The target is isoform 3 of queuine tRNA-ribosyltransferase accessory subunit 2: MVCWQSVSVWSVAGRVEMTVSKFMAIQKALQPDWFQCLSDGEVSCKEATSIKRVRKSVDRSLLFLDNCLRLQEESEVLQKSVIIGVIEGGDVMEERLRSARETAKRPVGGFLLDGFQGNPTTLEARLRLLSSVTAELPEDKPRLISGVSRPDEVLECIERGVDLFESFFPYQVTERGCALTFSFDYQPNPEETLLQQNGTQEEIKCMDQIKKIETTGCNQEITSFEINLKEKKYQEDFNPLVRGCSCYCCKNHTRAYIHHLLVTNELLAGVLLMMHNFEHYFGFFHYIREALKSDKLAQLKELIHRQAS

The starting design is a 64-residue minibinder: MNLSEILKAFFLLKFRVLNRAGKMSPTTKKIVKSAERMEELARKALKGDKEAEIELFKMKSFFR

Here is the predicted structure of the unmutated complex.
């Protein structure tokens, strides 16, 4: 049963019952520059749910927002923080639009698009919902999304009006013993283009094998954007994780070294992979920002989609 | 809580689409500057900076 005055949330210490009052007391103590408002997002994280439960999710989230805004007006401390409104509505278009329109009427500083990473909806269906939602939001406030990780999906979200991404992707890639290797240099030197063609063929073959043995719906799947350094073929591969990468790992160590650390269960493997994967992913976002400035997003998108297979 | 779990809980990648807004409101500038700071702190925390870890933890609510 869902309580109208509270929602269960996950913390570092486990599941906690959270009221608006308790939530805002925590924000008052932490004094963040901005925070995501309390919301009822459980519908977006679960299997198919009745339309009545989806409507209740939107209604409860708006109630929490109004209560948070009221408490903010009563506290000079809380007024220094920007409240981000949370857009809910599951997979129901009418509820997504209602959530967007109603939330946009409130004095929030931006919008978090919740629940766009979930199963079972197709990517195409999720992107249609996203386009319709962002069309209802004010143009001068940022739109944030959480849980969109794949480089190809990131670019699709950007085209549909998303401004900020919260992603665990570099961490997840690290946990599976993998390194990000996808290319995002959409304007390479012509001679270097031939080297990319060779790498692309290897990635296509690897994807076919992964698809043959994968289990459906698992976020532990190895993508075409990464290599698995536990594989025996890296045992004597003395190249860096990515040629030309400036991260500490690529400047000082080889794929063979990382392979060794992984097969001997050395914790250093995770440290080095974490450094590389975050630097590579931040580099991808740097190229996105440059591509947007120079009106070259289409070139970057073509390059990334070619690697997505 | 170890560094890996802290970073898992508080990762934020900054990206800003300038053309849509034309000009940034004060609240948008605050959010953008905060996201830029979080990226900087994440880079430092990955290199072992404990003060960066603590600041990053404080910048985002630990509830979802």
């Amino acid at each position: 049963m869902v309580c109208w005055q509270s929602v269960s949330v996950w913390s570092v210490a486990g599941r906690v019952e959270m009221t608006v009052s308790k939530f805002m007391a925590i924000q008052k103590a932490l004094q963040p520059d901005w925070f995501q408002c309390l919301s009822d997002g459980e519908v977006s994280c679960k299997e198919a749910t009745s339309i009545k439960r989806v409507r209740k999710s939107v209604d409860r989230s708006l109630l929490f927002l109004d209560n948070c805004l009221r408490l903010q007006e009563e506290s000079e401390v809380l007024q220094k923080s920007v409240i981000i409104g949370v857009i809910e509505g599951g997979d129901v278009m009418e509820e997504r639009l209602r959530s967007a329109r109603e939330t946009a009427k409130r004095p929030v500083g931006g919008f978090l698009l919740d629940g766009f990473q979930g199963n079972p909806t197709t990517l195409e269906a999720r992107l249609r919902l996203l386009s319709s939602v962002t069309a209802e939001l004010p143009e001068d406030k940022p739109r944030l999304i959480s849980g969109v990780s794949r480089p190809d999906e990131v670019l699709e979200c950007i085209e549909r009006g998303v401004d900020l991404f919260e992603s665990f992707f570099p961490y997840q890639v690290t946990e599976r013993g993998c390194a990000l290797t996808f290319s995002f240099d959409y304007q390479p030197n012509p001679e270097e283009t031939l080297l990319q063609q060779n790498g692309t063929q290897e990635e296509i073959k690897c994807m076919d094998q992964i698809k043959k043995i994968e289990t459906t719906g698992c976020n532990q799947e190895i993508t075409s954007f990464e290599i698995n350094l536990k594989e025996k073929k890296y045992q004597e591969d003395f190249n860096p994780l990515v040629r030309g990468c400036s991260c500490y790992c690529c400047k000082n160590h080889t794929r063979a070294y990382i392979h060794h650390l992984l097969v001997t269960n050395e914790l250093l493997a995770g440290v080095l992979l974490m450094m590389h994967n975050f630097e590579h992913y931040f580099g991808f976002f740097h190229y996105i920002r440059e591509a947007l400035k120079s009106d070259k997003l289409a070139q970057l998108k073509e390059l990334i989609h070619r690697q997505a297979s | 809580m170890n560094l890996s779990e802290i970073l898992k809980a508080f990762f934020l990648l900054k990206f800003r689409v300038l053309n849509r807004a034309g000009k940034m409101s004060p609240t948008t500038k605050k959010i953008v500057k905060s996201a830029e700071r979080m990226e900087e702190l994440a880079r430092k925390a990955l290199k072992g900076d404990k003060e960066a870890e603590i600041e990053l933890f404080k910048m985002k609510s630990f509830f979802r």

The site includes the target's strand L164 to E166, aromatic helix residues F278, F282 and F285, and a nonpolar patch of W34, V82, I84 and P142. It also offers charged residues such as D163 and R289. Every structure and binding outcome here is computed, not measured. Each design is compared with the incumbent, the best so far.

## Design 1

Problem: Assuming the K14R, R20A, L46E, R64Q variant were built, would it beat the starting design at binding?

Solution: Probably not; it is predicted to fall far short. No reliable pose emerges. Alanine cannot make binder R20's salt bridge to target D163, and L46E puts a charge where leucine met target M274 and F278. Either could contribute.

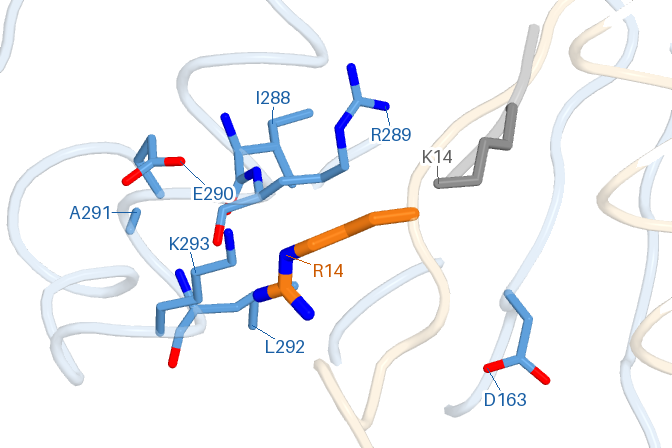
K14R overlaid on the earlier pose near target D163 and L292, with the old side chain gray, the new orange and target residues blue. Only one of the repeated predictions is pictured each time, with dashes for its possible hydrogen bonds; a bond that most other predictions lack is treated as absent in the text.

## Design 2

Problem: If I31W and R64Y were the only differences from the incumbent, would binding remain the same?

Solution: No, it is expected to decrease. Binder W31 reaches target L144 and L164 but gives up V82, suggesting that the broad ring fits this patch poorly. Binder Y64 only grazes target F23 and Q27.

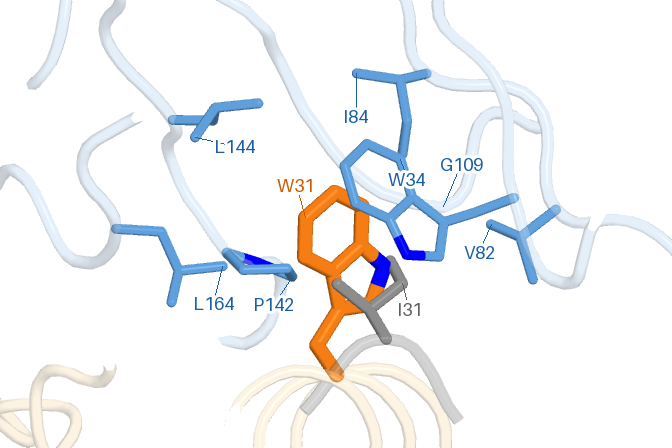
I31W among target W34, V82, I84 and L144.

## Design 3

Problem: Can you tell me whether L12A, M38R, E39R and K58I together improve or worsen binding?

Solution: They greatly worsen predicted binding, leaving the binder's placement uncertain. Binder L12, M38 and E39 previously touched target E166, W34 and F282, respectively. Shortening the leucine or setting arginines against those rings may be responsible.

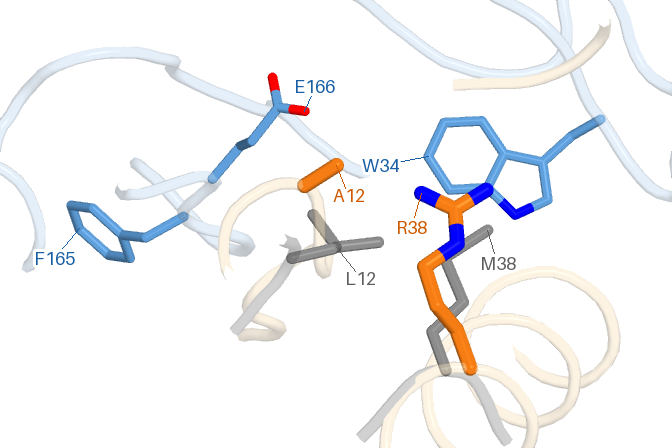
L12A and M38R overlaid on the earlier pose beside target W34, F165 and E166.

## Design 4

Problem: Would a variant with F11D, K30R, I31S and K58I beat the incumbent?

Solution: Probably not; it computes as far weaker, with no dependable pose. Binder F11 rested against target F168 and F278, and binder I31 occupied the W34 patch. Making both polar plausibly sacrifices hydrophobic burial.

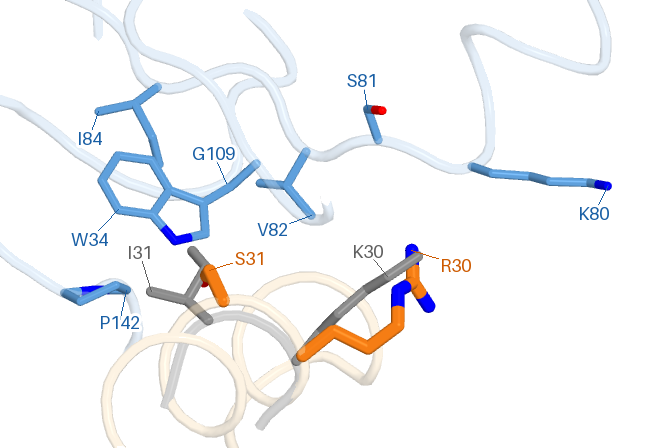
I31S and K30R near target W34, K80 and V82.

## Design 5

Problem: With only L13F, E39D, A42L and R43Y changed, would binding stay the same?

Solution: No, it is predicted to decrease. Binder F13 leaves target F285 for P170, F278, Y281 and F282, and binder Y43 hydrogen-bonds to target E279. Meanwhile binder F11 loses target F278 and binder L46 loses M274, so the larger side chains may displace useful neighbours.

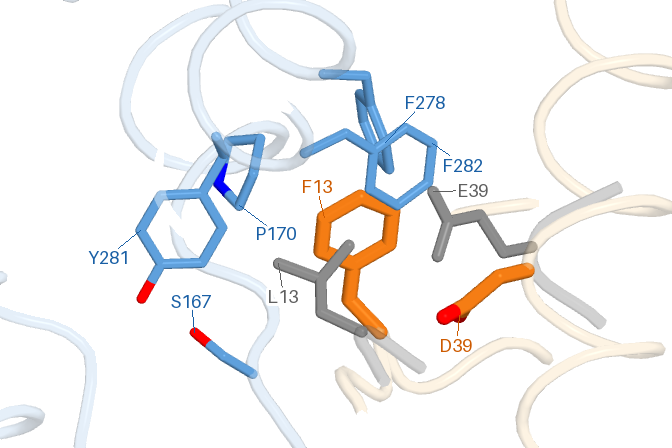
L13F and E39D near target F278, Y281 and F282, with the old binder overlaid on the new pose.

## Design 6

Problem: Do K14N and F63I improve or worsen binding?

Solution: They improve predicted binding, and both carry forward. Where binder K14 leaned on target L164, N14 hydrogen-bonds to the backbone of V162 and D163, a role suited to a short amide. Binder I63 loses phenylalanine's contacts with target V9, M18 and I26. Neither swap is tested alone.

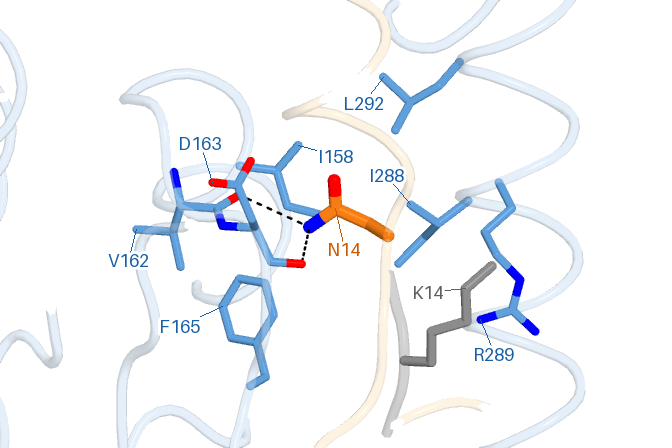
K14N beside target V162 and D163, with the old binder overlaid on the new pose.

## Design 7

Problem: Assuming the K8M, A9V, N14K, F15E variant were built, would it beat the incumbent?

Solution: Most likely, yes, according to the prediction, and all four swaps are kept. Binder V9 pairs its backbone with target S167 and meets F278 and F282, nonpolar partners that suit valine. Binder M8 lies against target E166 and F168, while binder E15 adds target L292. The restored K14 has no steady contact, so N14's bonds appear dispensable in this combination.

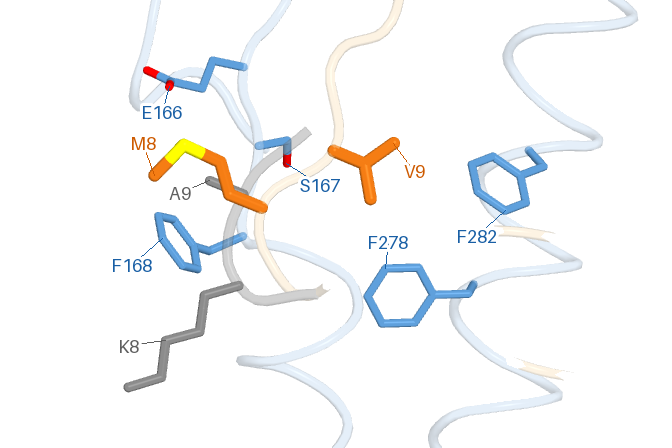
A9V and K8M near target S167, F168 and F278, with the old binder overlaid on the new pose.

## Design 8

Problem: If R16S and R20Y were the only differences, would binding remain the same?

Solution: No, it is predicted to drop sharply. Binder R16 hydrogen-bonded to the target backbone at I158; binder R20 did so at E139 and K141 and formed a salt bridge with D163. Neither replacement holds a contact, and the pose shifts. Arginine's reach and charge seem important at one or both positions.

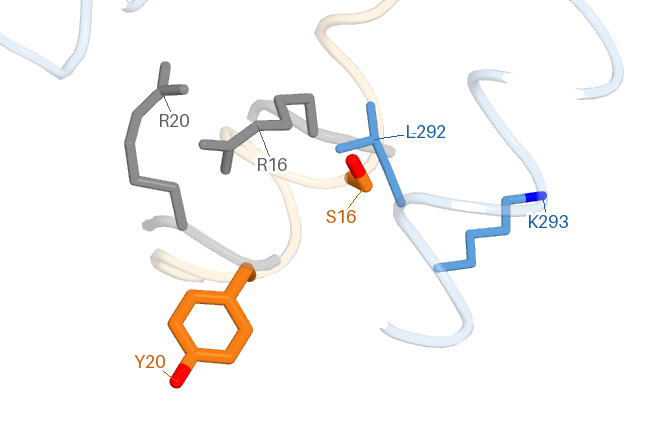
R20Y and R16S with target L292 and K293, the old binder overlaid on the new pose.

## Design 9

Problem: Can you tell me whether F11W with E39L improves or worsens binding?

Solution: It worsens modelled binding. Binder W11 keeps its backbone bond to target F165, but binder L39 cannot retain the salt bridge to target R289. Binder L7 and V9 also lose target F278, perhaps crowded out by the tryptophan.

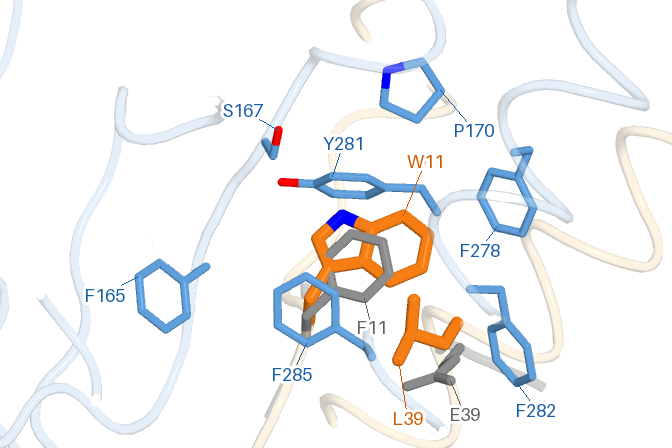
F11W and E39L near target F165, F278 and F282.

## Design 10

Problem: Would an A35L, E39W variant outdo the incumbent?

Solution: Probably not; it is expected to fall short. Binder L35 fills space beside target W34 and L164, but binder I31 loses target P142. Binder W39 touches target R289 without pairing with its charge, a loss that may outweigh the added nonpolar contact.

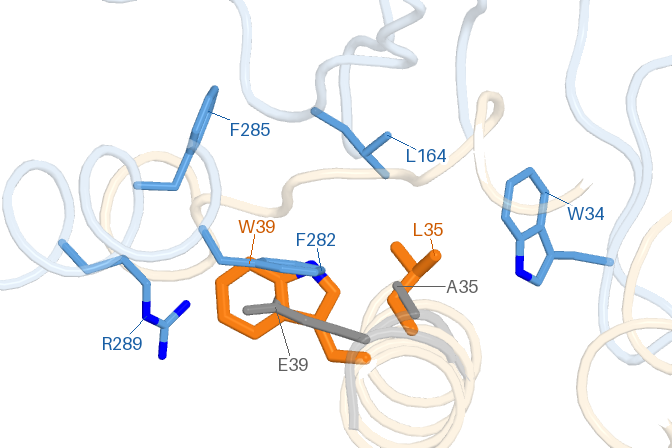
E39W and A35L near target W34, L164 and R289.

## Design 11

Problem: If L12V were the only difference, would binding remain the same?

Solution: No, it is predicted to increase, making this the incumbent. Like leucine, binder V12 touches target L164 and bonds through its backbone to R289, so its own contacts do not explain the gain. Valine's preference for strands may help. Elsewhere, binder L3 and E5 reach target M274 and Y171, although binder V9 leaves target F278 and F282.

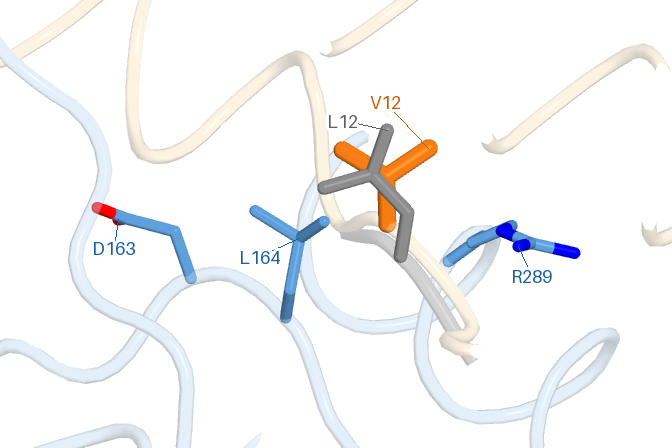
L12V beside target D163, L164 and R289.

## Design 12

Problem: Does I31W alone improve or worsen binding?

Solution: It greatly worsens predicted binding. Binder W31 trades target V82 and G109 for L144 and L164, while binder L7 loses its backbone bond to target S167. With the swap isolated, the likely lesson is that tryptophan is too bulky to sit as isoleucine does.

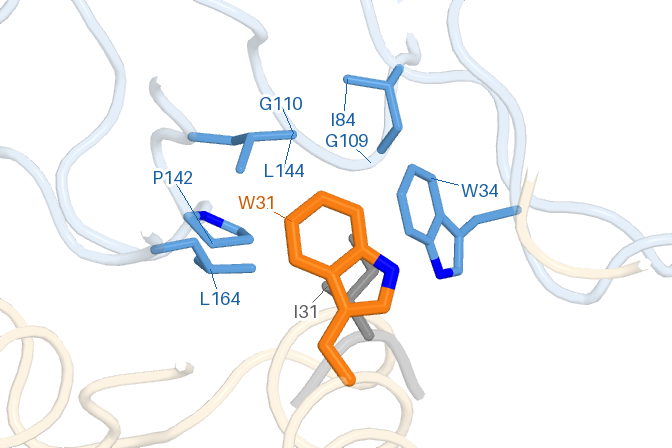
I31W among target W34, I84, P142 and L144.

## Design 13

Problem: Assuming the R16E variant were built, would it beat the incumbent?

Solution: Probably not; its computed binding is weaker. Binder R16 touched target I158 and L292, whereas E16 finds no lasting partner and the binder moves. Glutamate cannot donate arginine's hydrogen bond to the I158 backbone, which may explain the decline.

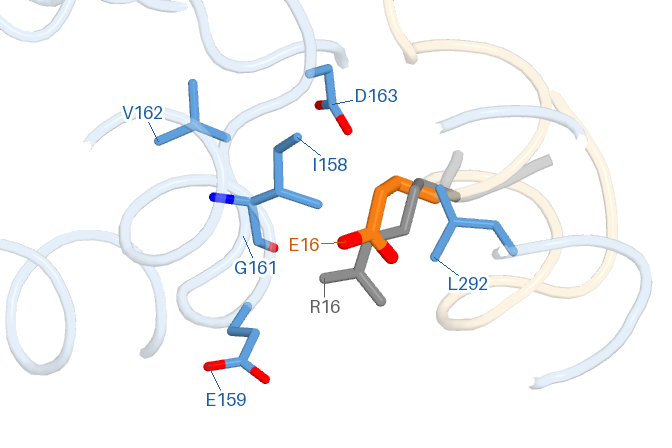
R16E near target I158, D163 and L292.

## Design 14

Problem: With E15Q, K30H, I31L and S34H as the only changes, would binding hold steady?

Solution: No, it is expected to decrease. Binder H34 adds a hydrogen bond to target D33, but binder Q15 loses the salt bridge to target K293, H30 the bond to target K80's backbone, and L31 the contacts with target V82, I84 and G109. Any of these losses could matter.

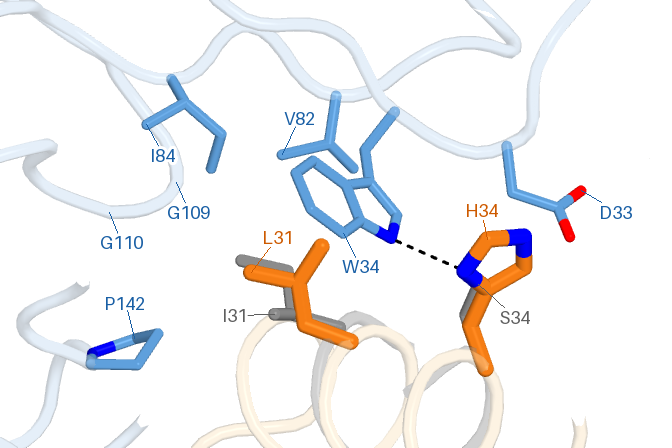
I31L and S34H near target D33, W34 and V82.

## Design 15

Problem: Can you tell me whether F10V and L46V improve or worsen binding?

Solution: Neither; the prediction looks neutral, and the incumbent stays. Binder F10 spanned a patch including target W34, L112 and L144, while V10 retains only L164. Binder V46 loses target E279 and F282. New contacts from binder M8 and V9 may compensate.

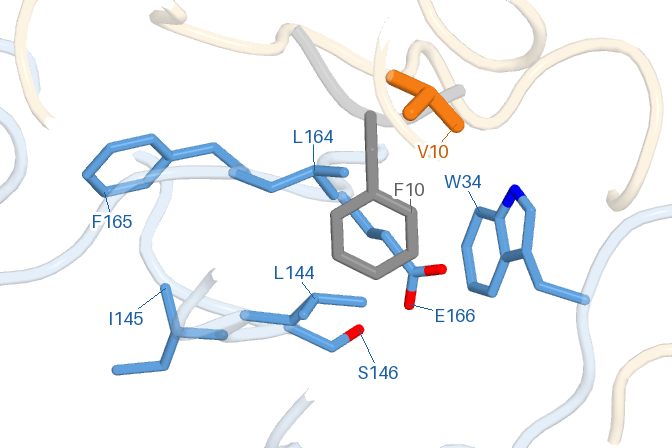
F10V near target W34, L144 and L164.

## What the target wants

The best design comes from Design 11 and is predicted to bind far better than the start, differing by K8M, A9V, L12V, F15E and F63I: MNLSEILMVFFVLKERVLNRAGKMSPTTKKIVKSAERMEELARKALKGDKEAEIELFKMKSFIR

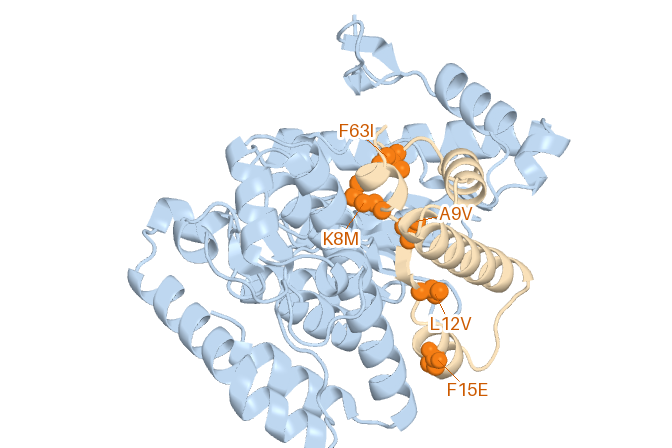
The final complex, with the target pale blue, the binder pale orange and side chains that differ from the start as orange spheres.

The predictions favor a binder whose backbone at V9, F11 and L13 pairs with target S167, F165 and D163, with valine rather than leucine at position 12. Nonpolar binder residues L7, F11, L13 and L46 cover the target's aromatic helix residues, and I31 fits the W34 patch. Valines are tolerated together at binder positions 10 and 46.

Around this core, the predictions favor binder R16 against the backbone of target I158. They also appear to favor salt bridges from binder R20, E39 and E15 to target D163, R289 and K293, though that evidence comes from combined swaps.

The clearest things to avoid are tryptophan at binder position 31 and glutamate at 16. Less certainly, the predictions disfavor putting polar residues in the nonpolar core or trading salt bridges for bulk.